# A nanobody against the TipAS antibiotic-recognition domain

A tryptophan lines a hydrophobic pocket among the helices of this target, a TipAS antibiotic-recognition domain-containing protein from Eubacteriales. Every structure and outcome here is computed, and binding has not been measured.

Target: MKGIVEQTELLTKHLTADLSRDTASPEVQEAVSNLIAFCEENNKGIDMGENYWPFTAESYQSNPIYIEVNDRKYGVGASKFIGNAIKEYIDRR

Starting nanobody: QVQLQESGGGLVQAGGSLRLSCAASGSISSLDPMTWYRQAPGKQREWVATMLNPRRIGYASSVEGRFTLSRDNAKNTVYLQMNSLKPEDTAVYYCNLQRYFLPYWGQGTQVTVSS

Modelled complex:
């Protein structure tokens, strides 16, 4: 049985599989939408506020701890890639 | 791996003040975003305030000017100073730490504001 942490990491690995891709591409947007949907499903019934995803995107783009950890785990530039993908998702919703 | 514990709730008369604490344990960073939510009986949980980092703090309009977030990095604790309390502020207050796509929740602390 996969835990929430393991599934979140798997979905993040899918999202960051090719950091040269355009974050607005259908493949990247599907991957980030799956990750966001999984997070929201695990927090069902909680109103996380209108700022939750914008703050998440900003953290991935510019928080030095996010950048260090996620770039080490998923590749150089992965953190900003994730943040850009979230921002693109928000802009379309 | 991260455990959050709220404290500081209680019964207070309208116009009074309380300070809530959210103490974090485990491996955390002073830059991990921390958020307060509240849930009144029979209502949905609502956002109250977020400290994204020390320079980026946001408040719900219903509490802005009355509530203040602060952080003690040495104690891994975030505080919510609640002034000019109203009966409408009565709720269980929950703190949240966001780590990437993995939110962590405390068990809540009750605040009751009598008229």
């Amino acid at each position: 049985m996969k835990g929430i942490v393991e599934q979140t990491e798997l979905l993040t690995k899918h999202l960051t599989a090719d950091l040269s891709r355009d974050t607005a591409s259908p493949e990247v947007q599907e991957a980030v939408s799956n990750l966001i949907a999984f997070c929201e499903e695990n927090n069902k019934g909680i109103d996380m506020g209108e700022n939750y995803w914008p703050f998440t995107a900003e953290s991935y783009q510019s928080n030095p701890i996010y950048i260090e950890v996620n770039d080490r785990k998923y590749g150089v530039g992965a953190s900003k890639f994730i943040g850009n993908a979230i921002k693109e998702y928000i802009d379309r919703r | 791996q991260v455990q959050l514990q709220e404290s500081g709730g209680g019964l207070v008369q309208a116009g009074g003040s309380l300070r809530l604490s959210c103490a974090a344990s485990g491996s955390i960073s002073s830059l991990d975003p921390m958020t307060w939510y509240r849930q009144a009986p029979g209502k949905q949980r609502e956002w109250v305030a977020t400290m994204l980092n020390p320079r980026r703090i946001g408040y719900a309009s219903s509490v802005e000017g009355r509530f203040t977030l602060s952080r003690d990095n040495a104690k891994n604790t975030v505080y919510l100073q609640m002034n000019s309390l109203k009966p409408e502020d009565t709720a269980v207050y929950y703190c949240n730490l966001q780590r990437y796509f993995l939110p962590y929740w405390g068990q809540g602390t009750q605040v009751t504001v009598s008229s």

Numbering is sequential along each chain. Mutations are always in the binder, and each mutant is built on and compared with the running best, which changes only where stated.

## The pocket and its rim

Binder Arg99 grazes target Tyr66, while Phe101 sits in the pocket formed by target Leu35, Trp53, Tyr60, Ile82 and Ile86. What do p.Arg99Lys and p.Phe101Tyr do in CDR3?

They are predicted to be very harmful. No reliable pose emerges, perhaps partly because a hydroxyl is costly to bury.

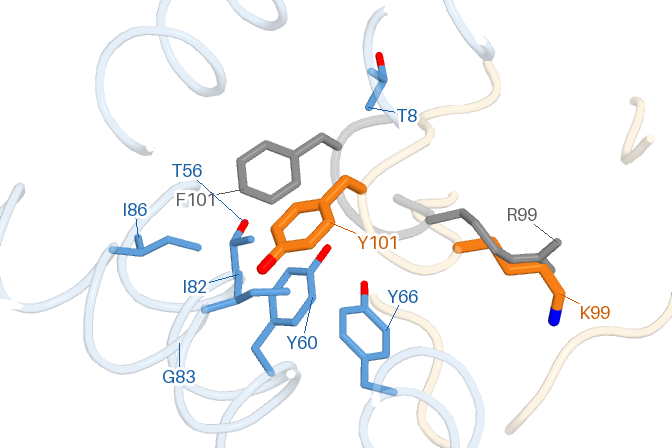
Mutations p.Arg99Lys and p.Phe101Tyr are overlaid on the earlier pose near target Tyr60 and Tyr66 (old side chains gray, new orange, target blue). Here and below, any dashes link polar atoms that lie close in one sampled model; the text follows the consensus of the predictions, so the two can differ.

Neither Asp32 in CDR1 nor Gly58 in CDR2 steadily touches the target. How do p.Asp32Tyr and p.Gly58Lys fare?

The mutant is a better predicted binder and becomes the running best. Tyr32 rests against target Ile65 and Tyr66, Lys58 against target Phe55, and binder Pro33 now reaches Tyr66. Either mutation may help by covering nonpolar surface.

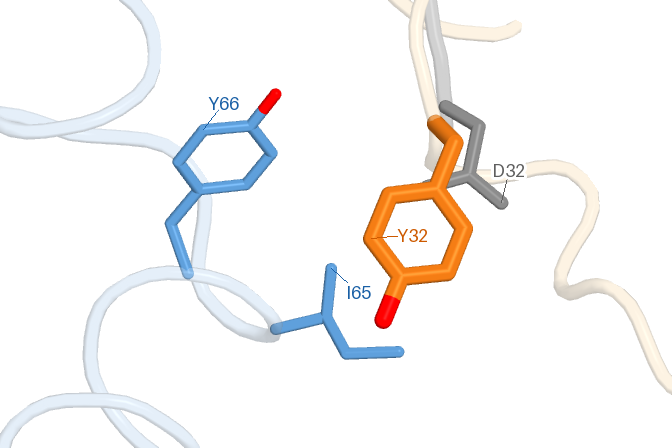
Mutation p.Asp32Tyr appears beside target Ile65 and Tyr66.

Binder Leu31 makes a backbone hydrogen bond to target Asn63 and, like Tyr32, touches target Ile65. What follows from p.Leu31Asp and p.Tyr32Asp?

A much poorer predicted binder results. The pose shifts and neither aspartate holds a contact, probably because carboxylates suit this nonpolar rim badly.

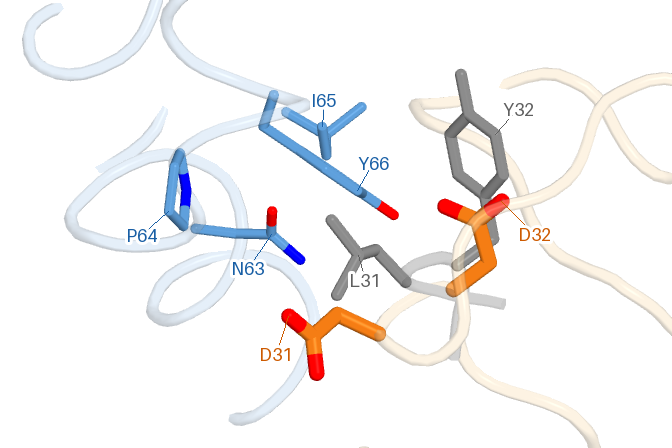
Mutations p.Leu31Asp and p.Tyr32Asp are shown with target Asn63, Ile65 and Tyr66.

Binder Pro33 lies against target Tyr66, and Arg56 in CDR2 forms a salt bridge with target Glu58. What about p.Pro33Tyr with p.Arg56Lys?

The pair is predicted to be very harmful. In a different pose, Tyr33 meets target Ile65 and Tyr66, while Lys56 pairs with target Glu68 near the like-charged Arg72. The larger ring may not fit the earlier arrangement.

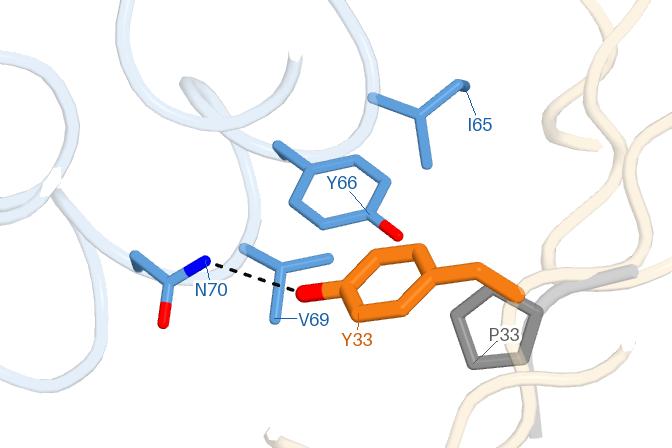
Mutation p.Pro33Tyr appears near target Ile65 and Tyr66, with the old binder overlaid on the new pose.

## CDR3 and the surrounding helices

Binder Asn96 brushes target Tyr52, while Tyr100 contacts target Tyr60, Tyr66, Val69 and Asn70. How do p.Asn96Ser and p.Tyr100Arg turn out?

This is a far poorer predicted binder, with no dependable pose. Arginine may be unable to reproduce the ring's broad packing.

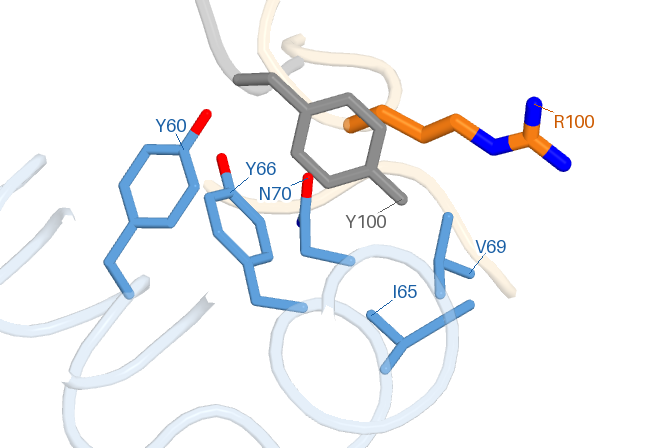
Mutation p.Tyr100Arg is overlaid on the earlier pose near target Tyr60 and Tyr66.

With binder Asn96 skimming target Tyr52 and Phe101 in the pocket, what do p.Asn96Gln and p.Phe101Lys do?

They are predicted to be severely harmful. The nanobody docks differently: Gln96 hydrogen-bonds to target Tyr66, and Lys101 meets target Val5 and Glu9 near the like-charged Lys73. The pocket probably disfavors a buried charge.

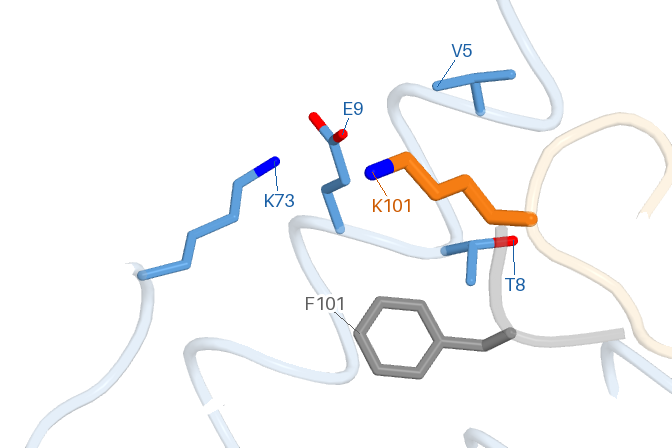
Mutation p.Phe101Lys appears near target Glu9 and Lys73, with the old binder overlaid on the new pose.

Binder Leu52 touches target Phe55, while Gln98 touches target Tyr52 and makes a backbone hydrogen bond to Tyr66. What comes of p.Leu52Arg and p.Gln98Arg?

The mutant is a much poorer predicted binder and cannot be placed reliably. The long, charged side chains may crowd the interface.

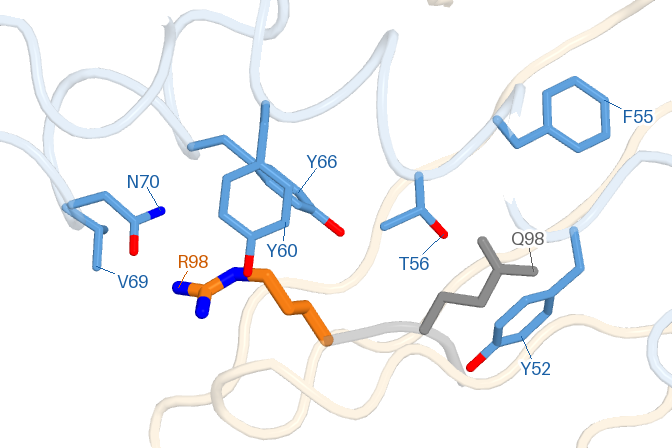
Mutation p.Gln98Arg is shown with target Tyr52, Thr56 and Tyr66.

Binder Pro33 rests on target Tyr66, which Arg99 only grazes. How do p.Pro33Ile and p.Arg99Trp fare?

Together they are predicted to be very harmful. Ile33 touches target Ile65, Tyr66 and Val69, and Trp99 reaches target Met1 and Val5. However, the pose shifts and binder Leu31 and Tyr32 lose contacts, suggesting that added bulk displaces CDR1.

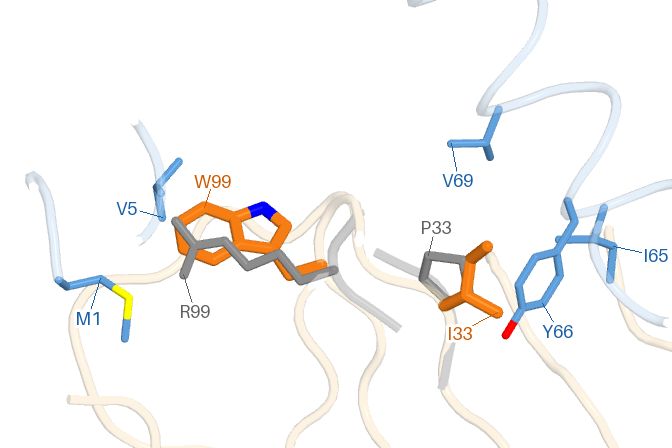
Mutations p.Pro33Ile and p.Arg99Trp appear near target Val5 and Tyr66, with the old binder overlaid on the new pose.

Binder Arg56 pairs with target Glu58, and Pro103 lies against target Asn43. What do p.Arg56Asn and p.Pro103Asp do?

They are predicted to be helpful, and both join the running best. Asn56 hydrogen-bonds to Glu58, Asp103 to target Asn43 and Tyr52, and binder Gln98 to target Thr56. This polar network plausibly outweighs the lost salt bridge, though neither mutation is tested alone.

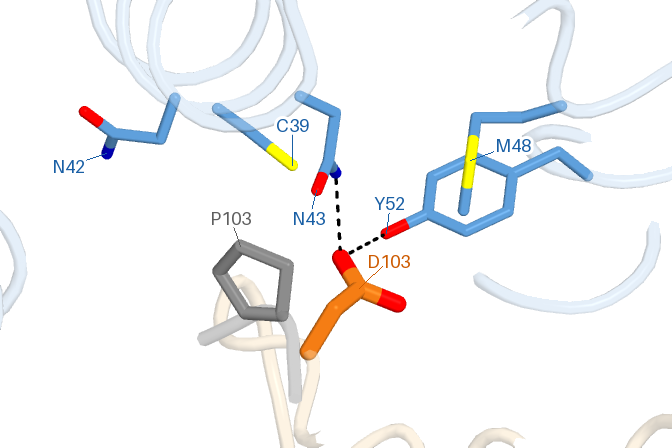
Mutation p.Pro103Asp is shown with target Asn43 and Tyr52.

## The CDR3 tip

Binder Asn56 bonds to target Glu58, and Phe101 now also touches target Cys39 in the pocket. What about p.Asn56Tyr with p.Phe101Leu?

The result is a poorer predicted binder. Tyr56 scarcely reaches Glu58, and Leu101 gains target Thr56 but loses Ile82 and Ile86. Both the missing hydrogen bond and reduced pocket filling may contribute.

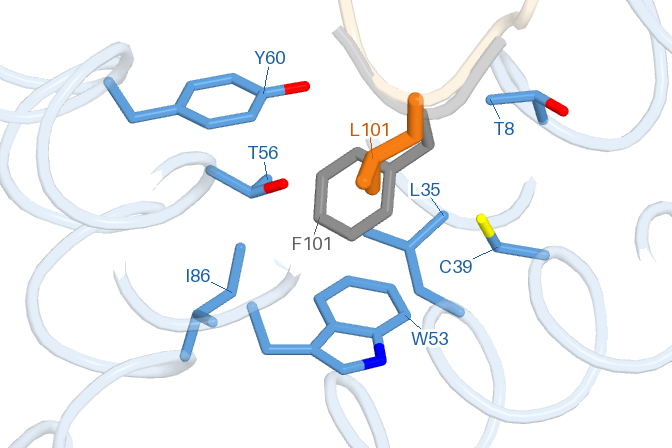
Mutation p.Phe101Leu appears among target Leu35, Trp53 and Tyr60.

Binder Gln98 hydrogen-bonds to target Tyr52 and Thr56, while Tyr100 spans the rim from target Tyr60 to Asn70. What follows from p.Gln98Val and p.Tyr100Leu?

The combination is predicted to be very harmful and yields no trustworthy pose. Losing both the amide and the ring probably leaves CDR3 poorly anchored.

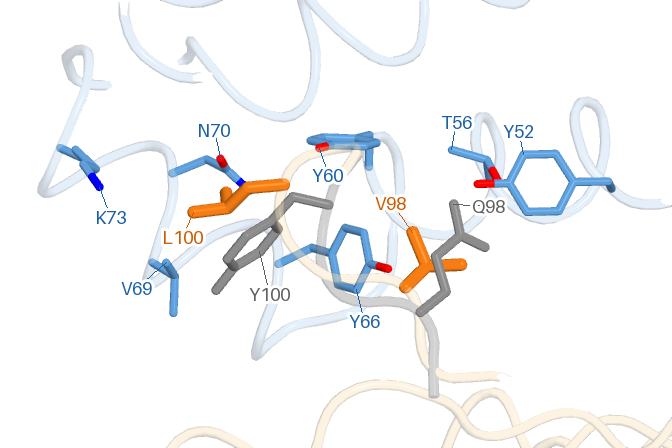
Mutations p.Gln98Val and p.Tyr100Leu are shown with target Tyr52, Thr56 and Tyr66.

Binder Tyr100 covers the rim and Phe101 fills the pocket. How do p.Tyr100Lys and p.Phe101Tyr turn out?

They give a far poorer predicted binder with uncertain placement. Lost ring packing, a buried hydroxyl or both could be responsible.

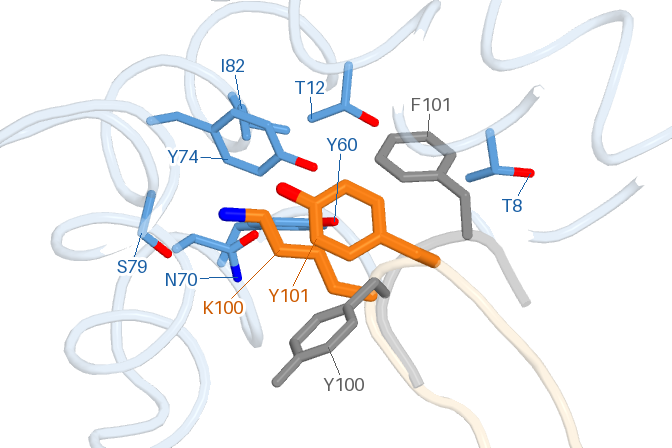
Mutations p.Tyr100Lys and p.Phe101Tyr are overlaid on the earlier pose near target Tyr60 and Ile82.

Starting from those same rim and pocket contacts, what do p.Tyr100Asp and p.Phe101Tyr do?

They are predicted to be strongly harmful. Asp100 hydrogen-bonds to target Tyr60 and Asn70, and Tyr101 occupies the pocket. The new bonds apparently cannot repay lost packing against target Tyr66 and Val69 and the burial of polar groups.

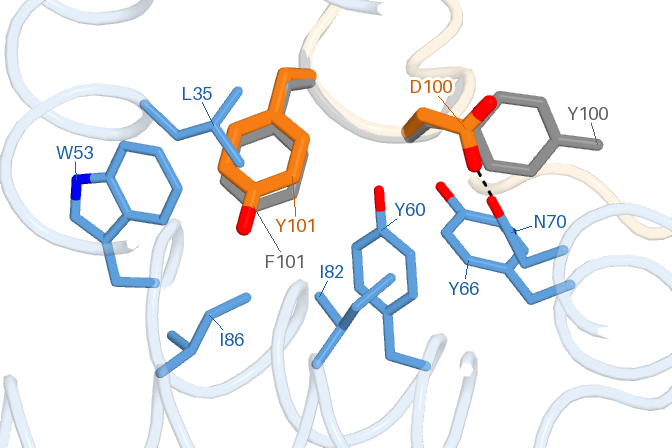
Mutations p.Tyr100Asp and p.Phe101Tyr appear with target Trp53, Tyr60 and Asn70.

Binder Tyr100 lies along the rim, and Leu102 touches target Val5 and Thr8. What comes of p.Tyr100Ile and p.Leu102Ile?

This mutant is a much poorer predicted binder. Ile102 keeps the same partners, while Ile100 loses target Tyr60 and Asn70, making the missing ring the likelier cause.

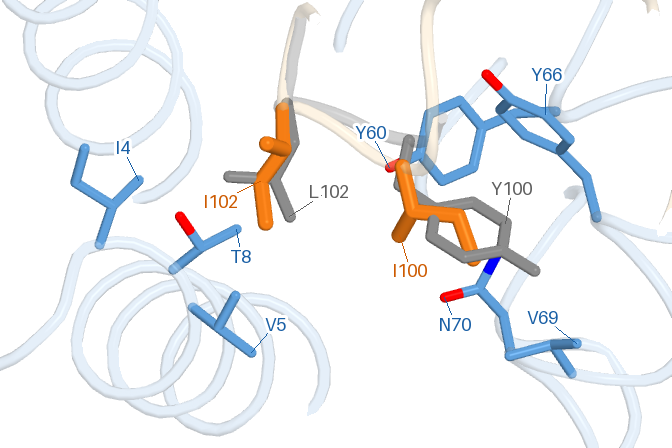
Mutations p.Tyr100Ile and p.Leu102Ile are shown with target Val5, Thr8 and Tyr66.

What if p.Tyr100Leu and p.Phe101Leu replace the binder's rings on the rim and in the pocket?

The exchange is predicted to be very harmful. Leu100 retains only target Tyr66, and Leu101 loses target Cys39, Ile82 and Ile86. Hydrophobicity without sufficient reach seems inadequate.

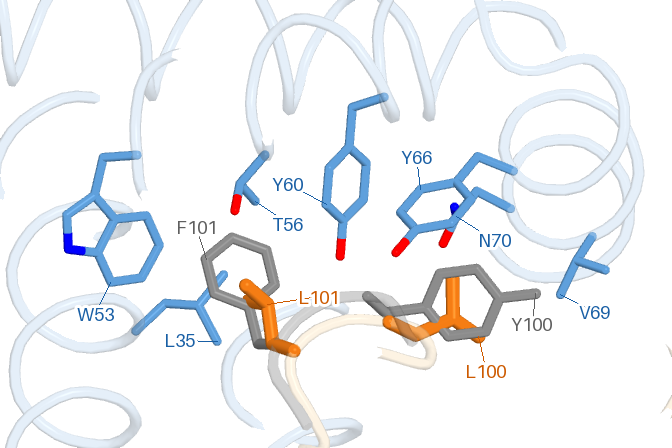
Mutations p.Tyr100Leu and p.Phe101Leu appear with target Trp53, Tyr60 and Tyr66.

How do p.Tyr100Pro and p.Phe101Asp fare at the same rim and pocket positions?

A poorer predicted binder results. Pro100 touches only target Tyr66, and Asp101 leaves the pocket for target Val5, near the like-charged Glu9. Lost packing probably matters, but the contacts do not explain why the setback is milder than with the leucines.

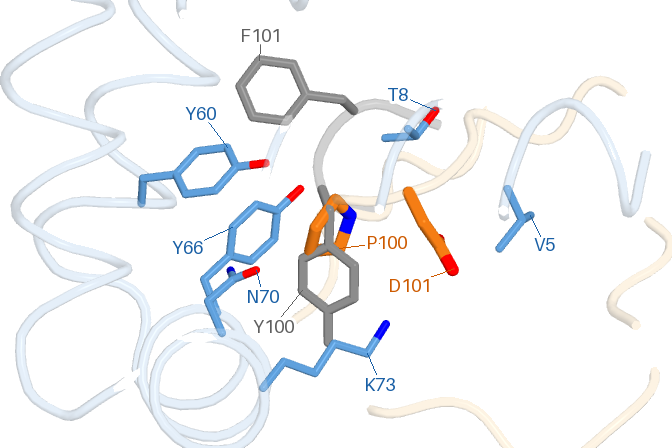
Mutations p.Tyr100Pro and p.Phe101Asp appear near target Val5 and Tyr66, with the old binder overlaid on the new pose.

Binder Gln98 bonds to target Tyr52 and Thr56, and Phe101 reaches across the pocket to target Ile86. What follows from p.Gln98Lys and p.Phe101Met?

The mutant is a better predicted binder and becomes the running best. Lys98 hydrogen-bonds to Tyr52 and lies against it and Thr56, while Met101 contacts target Leu35, Ile36, Trp53 and Tyr60. A backbone hydrogen bond to target Tyr66 passes from binder Tyr100 to Tyr32. Flexible side chains may settle more comfortably here, though their contributions cannot be separated.

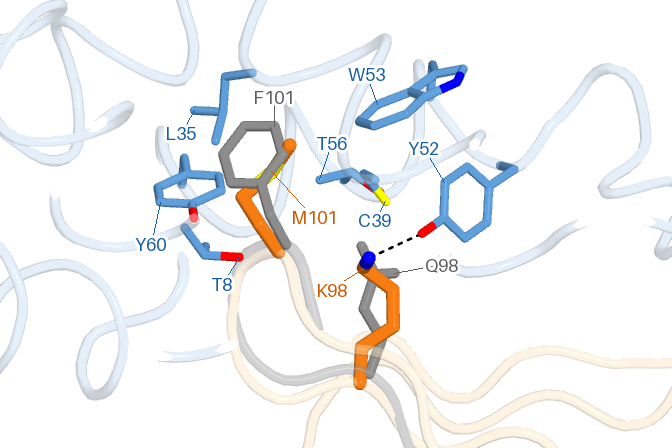
Mutations p.Gln98Lys and p.Phe101Met are shown with target Leu35, Tyr52 and Trp53.

## The CDR1 and CDR2 flank

Binder Ser30 brushes target Ile65, while Leu52 touches target Phe55 and makes a backbone hydrogen bond to Asn63. What do p.Ser30Phe and p.Leu52Arg do?

They are predicted to be very harmful. Phe30 finds no steady partner, while Arg52 keeps Phe55 and forms a salt bridge with target Glu58. Binder Tyr37 loses its hydrogen bond to target Met48, and binder Trp47 leaves Phe55, suggesting that the framework sits less well.

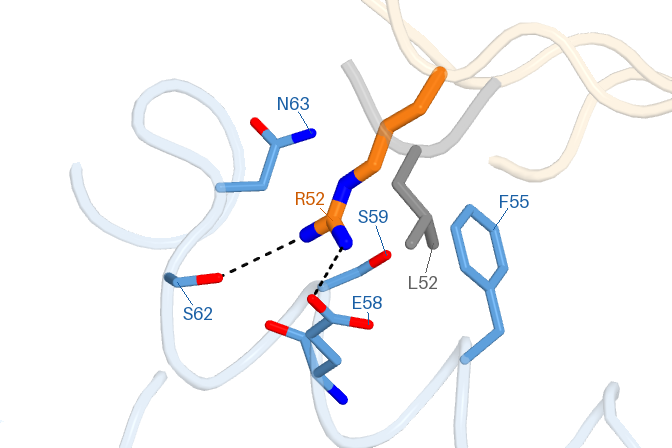
Mutation p.Leu52Arg appears beside target Phe55 and Glu58.

## The whole interface

The overall best carries p.Asp32Tyr, p.Arg56Asn, p.Gly58Lys, p.Gln98Lys, p.Phe101Met and p.Pro103Asp, and is a far better predicted binder than the starting nanobody.

Final nanobody: QVQLQESGGGLVQAGGSLRLSCAASGSISSLYPMTWYRQAPGKQREWVATMLNPRNIKYASSVEGRFTLSRDNAKNTVYLQMNSLKPEDTAVYYCNLKRYMLDYWGQGTQVTVSS

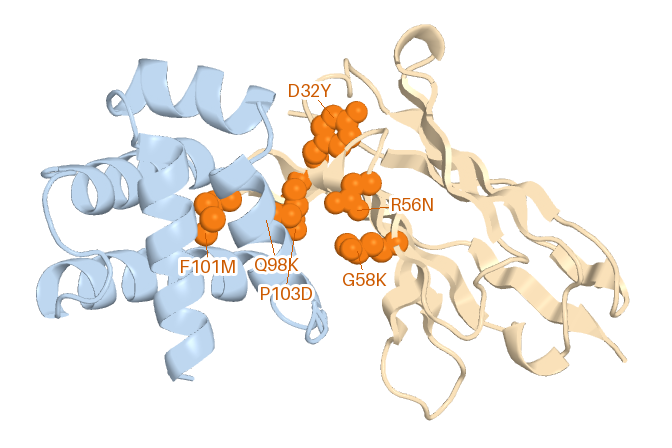
The final complex shows the target in pale blue and the binder in pale orange, with side chains that differ from the start as orange spheres.

The predictions favor a CDR3 with tyrosine at 100 against target Tyr66 and Val69, methionine or phenylalanine at 101 in the pocket around target Trp53, and leucine at 102 against target Val5 and Thr8. Beside these, binder Lys98 and Asp103 supply hydrogen bonds around target Tyr52 and Asn43.

On the flanks, they favor binder Tyr32 against target Ile65, binder Asn56 bonded to target Glu58, and binder Trp47, Thr50, Leu52 and Lys58 around target Phe55. Framework Tyr37, Arg45 and Trp105 hold the target loop containing Ile46 and Met48.

The predictions disfavor replacing binder Tyr100, placing a charge, tyrosine or leucine at 101, adding bulk at 33, putting aspartates at 31 and 32, or using arginine at 52. Because the mutations come in pairs, each single-position preference remains an inference.